The target was a DUF2383 domain-containing protein from Cytophagales.

Target sequence: MTHSREISHLNTLVSLHYDRIACYAQATDLLTPVAKGLDAAPFFAQLAQGCLHAVRELTAEIKRLGGVPAAAQTLGGKTLLLWMEVQTAVSGNALQTIMGSCLRMNRMAVRGYERAMGSQAAFSDTVRQQLLDQKIGLEATSTLIQTYKDLQRSYLVSEQV

Starting nanobody, numbered sequentially along the chain: QVQLQESGGGLVQAGGSLRLSCAASGQSFSTAHVGWFRQAPGKEREFVALIFSDFNTTYYADSVQGRFTISRDNAETTVYLQMNSLKPEDTAVYYCAAFVRNPRRRRSFDVYWGQGTQVTVSS

Co-folded model of the target and the binder:
């Protein structure tokens, strides 16, 4: 029996996590010159570690099904990263552009999980629970990103005296 | 390095269409990302549409998705914005901008702006 549908969905999820990792690295680079009080690098490094954990779990299942794990980002993710860089160059609100882009990248990943779990793919109950847990982690990460954005906004406003 | 001139603005009734042009001169047009931005009275300049030099991939603001189309003609060194189903809230000065990689700085662009063209959409 072929597992091509399952492998395709799981590889899309792997690529979406690579999009998130790249987004957090770019966010660190773009925010470091302007961030105050709360260091961007350790915050985003923590979020990237969560992505790598999910990639390891997805990769293990892809290999178990006889597939080859993806190593590349999605086209949509690469496009958003380019847009994020362009918009940051001209925006008077770099914090909103950068953090909003990270939130959008997370929503793209959540929609990927929803498509995989709602598909005709024949995932086991164990794998379906694993996908659900990873999706819950994505939603929790969106809360962390929003909180970090709000705290940074508070610092930036207080320094513009 | 890049000089930009917008044209094609004007007055149009709601539901109508306009096509804006951004003619470029100077070096690096074929490797520049080009975008359209707009500024309505009393508002900050906002992103409208972007066409990337890499494979001519496009990206749109949510408010214009499905109504506006950006395209590039490298032979004419021109970028177009086709605006369909125009609404009064599309009224603004529209600016094109070219984003050219700065080879000496990571994640940096030299940004070149046009002078702007007025679009007015009446009810």
């Amino acid at each position: 029996m072929t597992h091509s549908r399952e492998i395709s969905h799981l590889n899309t999820l792997v690529s979406l996590h690579y999009d998130r990792i790249a987004c957090y690295a770019q966010a660190t680079d773009l925010l470091t010159p302007v961030a105050k009080g709360l260091d961007a690098a350790p915050f985003f490094a923590q979020l990237a570690q969560g992505c790598l954990h999910a990639v390891r779990e997805l990769t293990a299942e892809i290999k178990r099904l006889g597939g080859v794990p993806a190593a590349a980002q999605t086209l949509g993710g690469k496009t958003l990263l380019l847009w994020m860089e362009v918009q940051t160059a001209v925006s008077g609100n770099a914090l909103q552009t950068i953090m909003g882009s990270c939130l959008r990248m997370n929503r793209m990943a959540v929609r990927g999980y929803e498509r995989a779990m709602g598909s005709q793919a024949a995932f086991s109950d164990t794998v379906r629970q694993q996908l659900l847990d990873q999706k819950i982690g994505l939603e929790a990460t969106s809360t962390l990103i929003q909180t970090y954005k709000d705290l940074q906004r508070s610092y930036l406003v207080s320094e513009q005296v | 390095q890049v000089q930009l001139q917008e044209s094609g603005g004007g007055l149009v009734q709601a539901g109508g269409s306009l096509r804006l042009s951004c003619a470029a001169s100077g070096q690096s047009f074929s490797t520049a990302h080009v975008g359209w931005f707009r500024q309505a009275p009393g508002k900050e300049r906002e992103f409208v549409a972007l066409i990337f030099s890499d494979f001519n991939t496009t990206y749109y603001a949510d408010s214009v998705q499905g109504r506006f189309t950006i395209s590039r003609d490298n032979a004419e060194t021109t970028v177009y914005l086709q605006m369909n189903s125009l609404k009064p809230e599309d009224t603004a000065v529209y600016y094109c901008a070219a984003f050219v990689r700065n080879p000496r700085r990571r994640r940096s662009f030299d940004v070149y702006w046009g002078q702007g063209t007025q679009v007015t959409v009446s009810s």

All the structures and binding outcomes described here came from computation, and none was measured.

The first trial combined Asp54Gly, Tyr59Asn and Ser108Asp in the nanobody, and predicted binding was reduced. Tyr59, in CDR2, had lain against the target's Thr79, Leu80 and Trp83 and hydrogen-bonded to its Arg104, while the other two residues made little contact. The variant could not be placed reliably, so no one substitution could be blamed. The starting design remained the parent sequence.

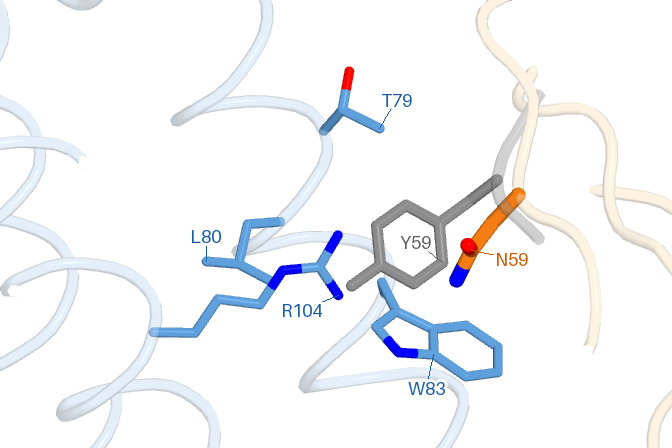
Tyr59Asn beside target Thr79, Leu80, Trp83 and Arg104, with the old side chain gray, the new one orange and target residues blue. Only one of the repeated predictions is pictured each time, with dashes for its possible hydrogen bonds; the discussion ignores those that don't recur across predictions.

With Phe99Leu, Arg101His and Arg107Asn, all in CDR3, the modelled interface deteriorated sharply. Phe99 had covered the target's Val86 and Val90, and the two arginines had formed salt bridges with its Glu85 and Asp29, respectively. No dependable pose emerged, perhaps because hydrophobic packing and charge pairing were disturbed together.

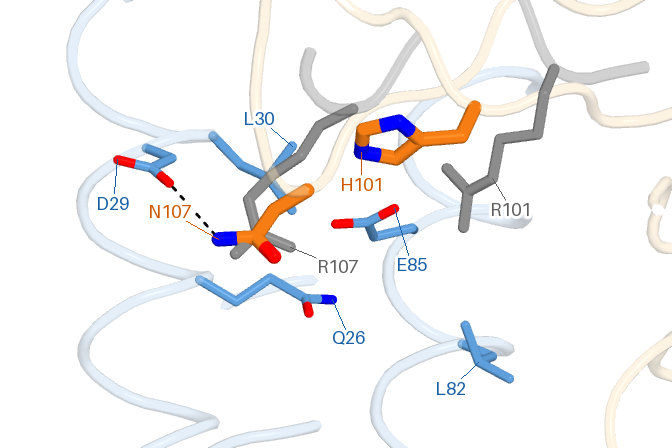
Arg107Asn and Arg101His near target Gln26, Asp29, Leu30 and Glu85.

The pairing of Arg101Tyr and Phe109Asn was predicted to bind much worse. Phe109 had rested on the target's Glu85 and Val86, and a small polar amide is a poor cover for valine. Tyrosine also lacks the charge with which Arg101 had paired with Glu85. Either could have mattered, but the variant's position was too uncertain to tell.

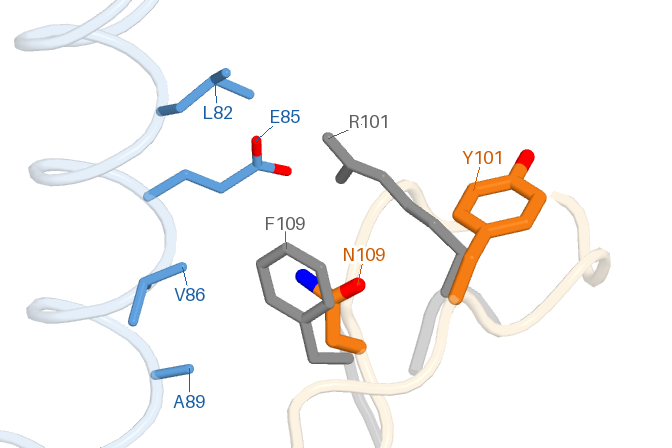
Phe109Asn and Arg101Tyr, laid onto the parent's pose, near target Leu82, Glu85, Val86 and Ala89.

Leu50Phe, Tyr59Glu and Phe109Met left predicted binding essentially unchanged. The new hydrophobic residues kept their predecessors' target partners: Trp83 and Val86 for position 50 in CDR2, and Glu85 and Val86 for position 109. Glu59 gave up Thr79 and Leu80 but still touched Trp83, and it formed a salt bridge with target Arg104 as the binder's Asp62 lost one. Gains and losses may have cancelled, and the set was not kept.

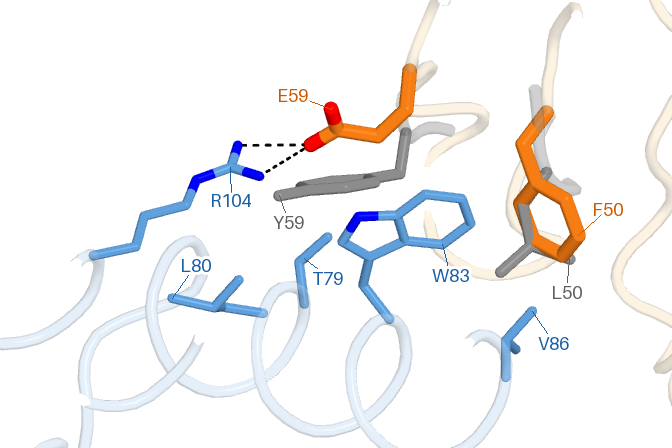
Tyr59Glu and Leu50Phe with target Thr79, Leu80, Trp83, Val86 and Arg104.

Arg107His, tried alone, made no appreciable difference to predicted binding. Arginine had contacted the target's Gln26 and Leu30 and formed a salt bridge with Asp29. Histidine hydrogen-bonded to Gln26 and Asp29 and reached Glu85, but left Leu30. The new polar contacts apparently just made up for what was lost, and the parent sequence stood.

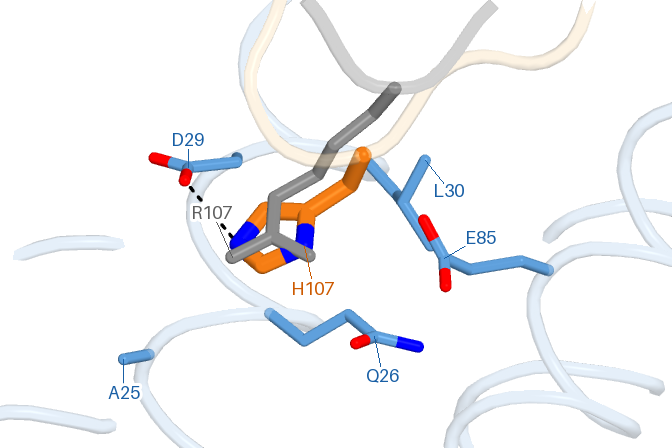
Arg107His among target Gln26, Asp29, Leu30 and Glu85.

Next came Tyr59Thr, Ser108Arg and Phe109Leu, and the modelled interface improved. Ser108 had only grazed target Glu85, whereas the longer arginine lay against Leu30 and hydrogen-bonded to its backbone. Leu109 retained Glu85 and Val86, and Thr59 kept only Trp83. Elsewhere, the binder's Asp54, Phe55 and Phe99 gained contacts with Leu82, Lys78 and Ala89, respectively, while Thr57, Asp62 and Val111 lost contacts. The reach of Arg108 was a plausible advantage, though it was not isolated. All three substitutions entered the new parent sequence.

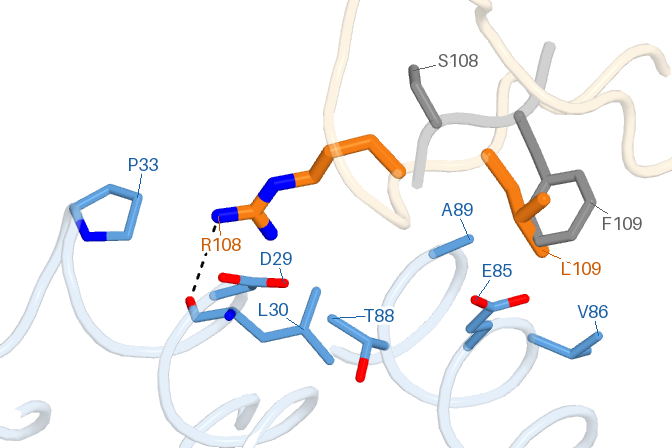
Phe109Leu and Ser108Arg near target Asp29, Leu30, Glu85 and Val86.

Predicted binding was reduced by Phe55Trp together with Leu109Phe. In CDR2, Phe55 had fitted against the target's Leu75, Lys78 and Leu82, and the bulkier tryptophan missed Leu82. Phe109 touched the same residues as leucine, while the binder's Arg106 lost contact with Asp29. A poorer fit at either substituted site was possible, and neither substitution was retained.

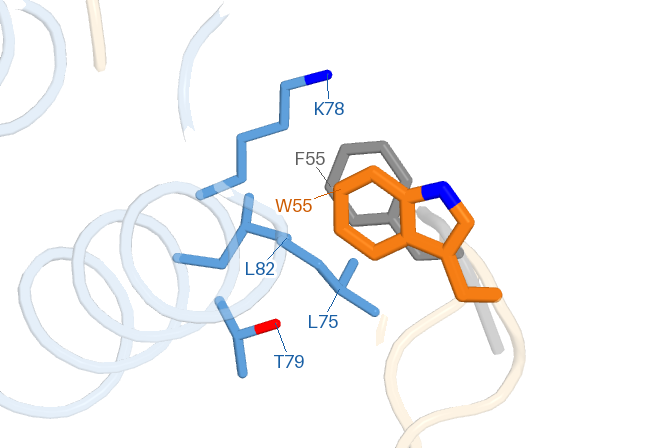
Phe55Trp against target Leu75, Lys78, Thr79 and Leu82.

A variant carrying Leu50Gly, Arg106Gly and Arg108Lys was predicted to bind far worse. Glycine removed the side chains that had met the target's Trp83 and Val86 at position 50 and its Asp29 at position 106. Lysine preserved the charge of Arg108 but not its broad hydrogen-bonding group. With no trustworthy pose, these effects could not be separated.

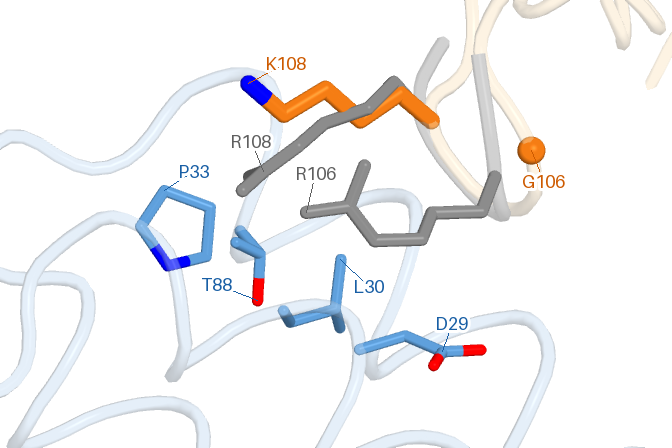
Arg108Lys and Arg106Gly near target Asp29, Leu30, Pro33 and Thr88.

After Asp54Met, predicted binding was about the same. Aspartate had touched target Leu82, and methionine, although more hydrophobic, only brushed it. The binder's His33 picked up Leu82 and its Thr57 hydrogen-bonded to Thr79, without net benefit. Asp54 stayed in the parent sequence.

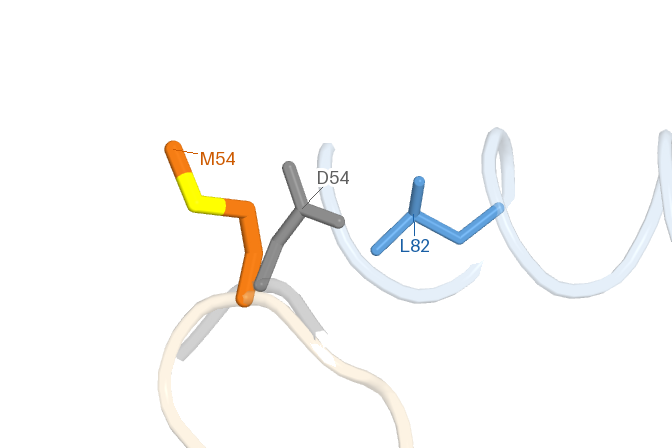
Asp54Met beside target Leu82.

Arg107His was then tried on the current parent sequence, and predicted binding was improved. Histidine gave up the salt bridge to target Asp29 but maintained packing with Gln26, Asp29 and Leu30. It also lay against Glu85 and hydrogen-bonded to both Gln26 and Glu85, so that its compact polar ring linked two helical stretches of the target. The same substitution had earlier been neutral, which suggested that its value depended on surrounding residues, possibly Arg108 and Leu109. His107 was carried forward.

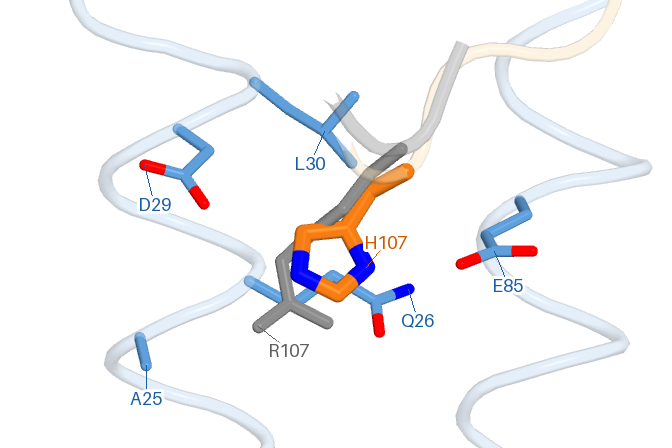
Arg107His with target Gln26, Asp29, Leu30 and Glu85.

The modelled interface deteriorated with Phe52Leu, Thr57Ser and Arg108Thr. The CDR2 ring of Phe52 had spanned the target's Thr79, Leu82 and Trp83, but leucine reached only Leu82. Thr108 scarcely met Leu30 and lacked arginine's hydrogen bonds to the backbone of Asp29 and Leu30. Position 57 remained marginal, and Thr59 lost Trp83. Shortening side chains in two regions probably cost more than a restored salt bridge from Arg101 to target Glu85 could repay.

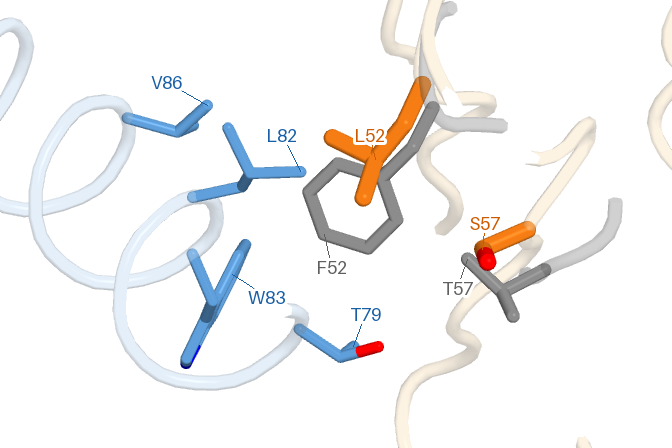
Phe52Leu and Thr57Ser near target Thr79, Leu82, Trp83 and Val86.

Phe99Ser by itself greatly reduced predicted binding. The phenyl ring had covered the target's Val86, Ala89 and Val90, a nonpolar patch on one face of a helix. Serine is too small and polar to do the same, and the nanobody could no longer be positioned with confidence. This single substitution pointed to Phe99 as an anchor.

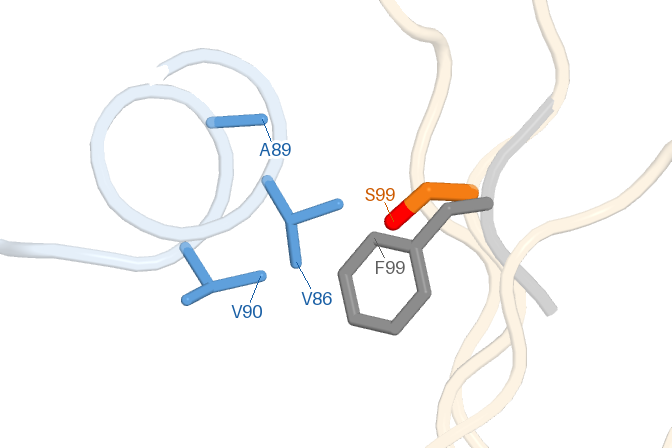
Phe99Ser facing target Val86, Ala89 and Val90.

When Phe55Leu, Phe99Leu and Leu109Asn were combined, the design was predicted to bind much worse. The original side chains had covered target residues from Leu75 to Val90, and the replacements were smaller or more polar. No reliable complex resulted. Leu99 and Asn109 had each appeared in an earlier unfavorable variant, although neither was ever tested alone.

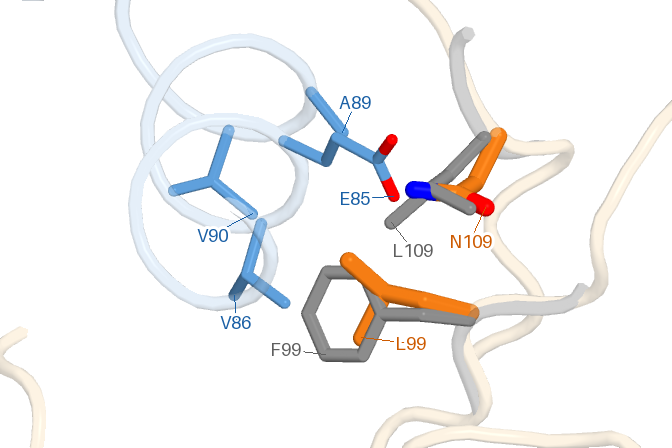
Phe99Leu and Leu109Asn, laid onto the parent's pose, near target Glu85, Val86, Ala89 and Val90.

With Arg101Asn alone, predicted binding was reduced. In this parent sequence Arg101 only skimmed target Leu82, and asparagine made no persistent contact. So small a difference did not explain the outcome. The arginine may have supported the loop or offered a favorable charge near target Glu85.

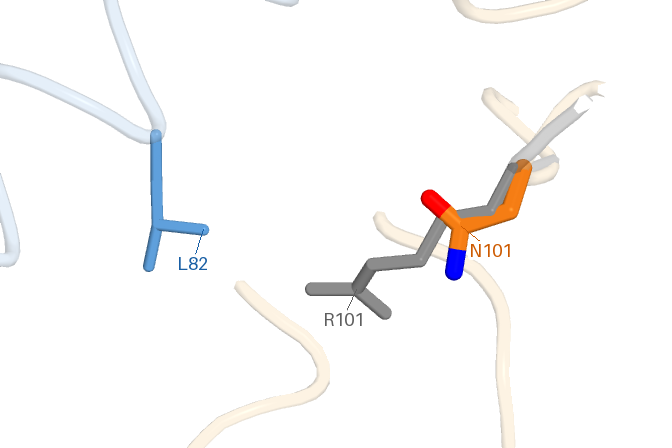
Arg101Asn near target Leu82.

Phe55Gly, Arg108Lys and Leu109Gly caused the modelled interface to deteriorate severely. The glycines removed side chains that had covered the target's Leu75, Lys78 and Leu82 from CDR2, and its Glu85 and Val86 from CDR3. Lost packing and greater loop flexibility were likely causes, but the pose was unresolved and the part played by Lys108 remained unknown.

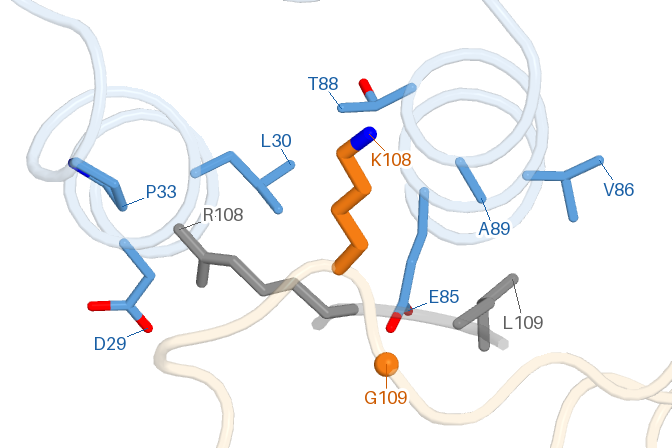
Arg108Lys and Leu109Gly near target Asp29, Leu30, Glu85 and Val86.

For Phe99Ser, Arg106Gly and His107Arg, predicted binding was again greatly reduced. Ser99 made only glancing contact with target Val86, and Gly106 lost a salt bridge to Asp29. Arg107 paired with Asp29 instead, but lacked histidine's contacts with Gln26, Leu30 and Glu85. Since Phe99Ser alone had been so damaging, it could have accounted for much of the decline.

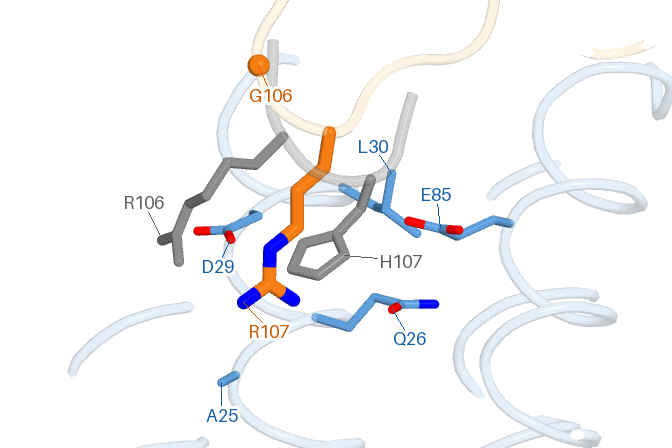
His107Arg and Arg106Gly with target Gln26, Asp29, Leu30 and Glu85.

Predicted binding was effectively unchanged by Asp54Ile, Thr57Ile and Thr59Tyr. Ile54 touched target Leu82 as aspartate had, Ile57 settled against Leu75 and Thr79, and Tyr59 added Thr79 to the existing Trp83 contact. The extra hydrophobic contact along CDR2 brought no net gain, for reasons the contacts did not reveal, and the set was dropped.

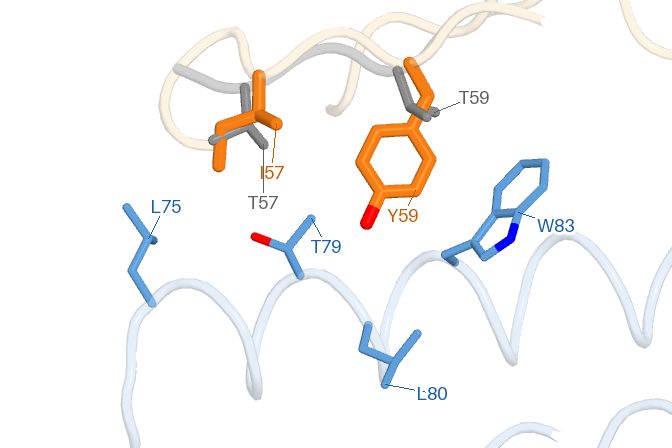
Thr59Tyr and Thr57Ile near target Leu75, Thr79, Leu80 and Trp83.

With Ser53Ala and Thr59Tyr, the modelled interface improved. The restored tyrosine lay across the target's Thr79 and Trp83, where threonine had reached only Trp83. Neither serine nor alanine at position 53 contacted the target steadily, so any effect there was presumably indirect, perhaps on the shape of CDR2. Tyr59 offered the visible gain, but it had also been in the preceding neutral variant and could not take sole credit. Both substitutions were kept.

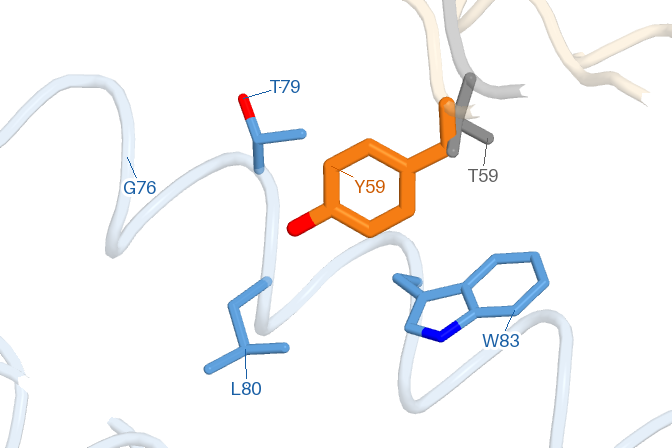
Thr59Tyr beside target Gly76, Thr79, Leu80 and Trp83.

This last variant was the best overall. It had a confidently modelled interface and was predicted to bind far better than the starting nanobody, from which it differed by Ser53Ala, Arg107His, Ser108Arg and Phe109Leu.

Final sequence: QVQLQESGGGLVQAGGSLRLSCAASGQSFSTAHVGWFRQAPGKEREFVALIFADFNTTYYADSVQGRFTISRDNAETTVYLQMNSLKPEDTAVYYCAAFVRNPRRRHRLDVYWGQGTQVTVSS

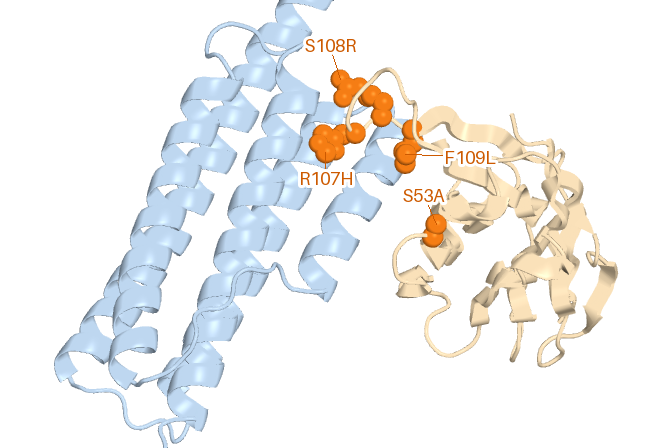
The whole final complex, with the target pale blue, the binder pale orange and side chains that differ from the start as orange spheres.

The predictions favored a binder that covered the target's helical face from Leu75 to Val90 with hydrophobic side chains. The clearest requirement was a large nonpolar residue at binder position 99, where phenylalanine covered Val86, Ala89 and Val90. In the best design, Phe52, Phe55 and Tyr59 spread aromatic rings over the target's Leu75, Lys78, Thr79, Leu82 and Trp83, supported by framework Phe47 and by Leu50 at Trp83. Position 109 suited a hydrophobic residue against Val86, while position 59 tolerated more variety.

At the target's Gln26, Asp29, Leu30 and Glu85, the predictions favored polar and basic partners: Arg106 for a salt bridge, His107 for hydrogen bonds when its neighbors suited it, and a long Arg108 reaching Leu30. Arg101 was worth retaining despite its sparse contacts. They disfavored serine at 99, asparagine at 101, and combinations that put glycine or small polar residues in place of the main packing side chains. Making position 54 more hydrophobic offered no predicted advantage.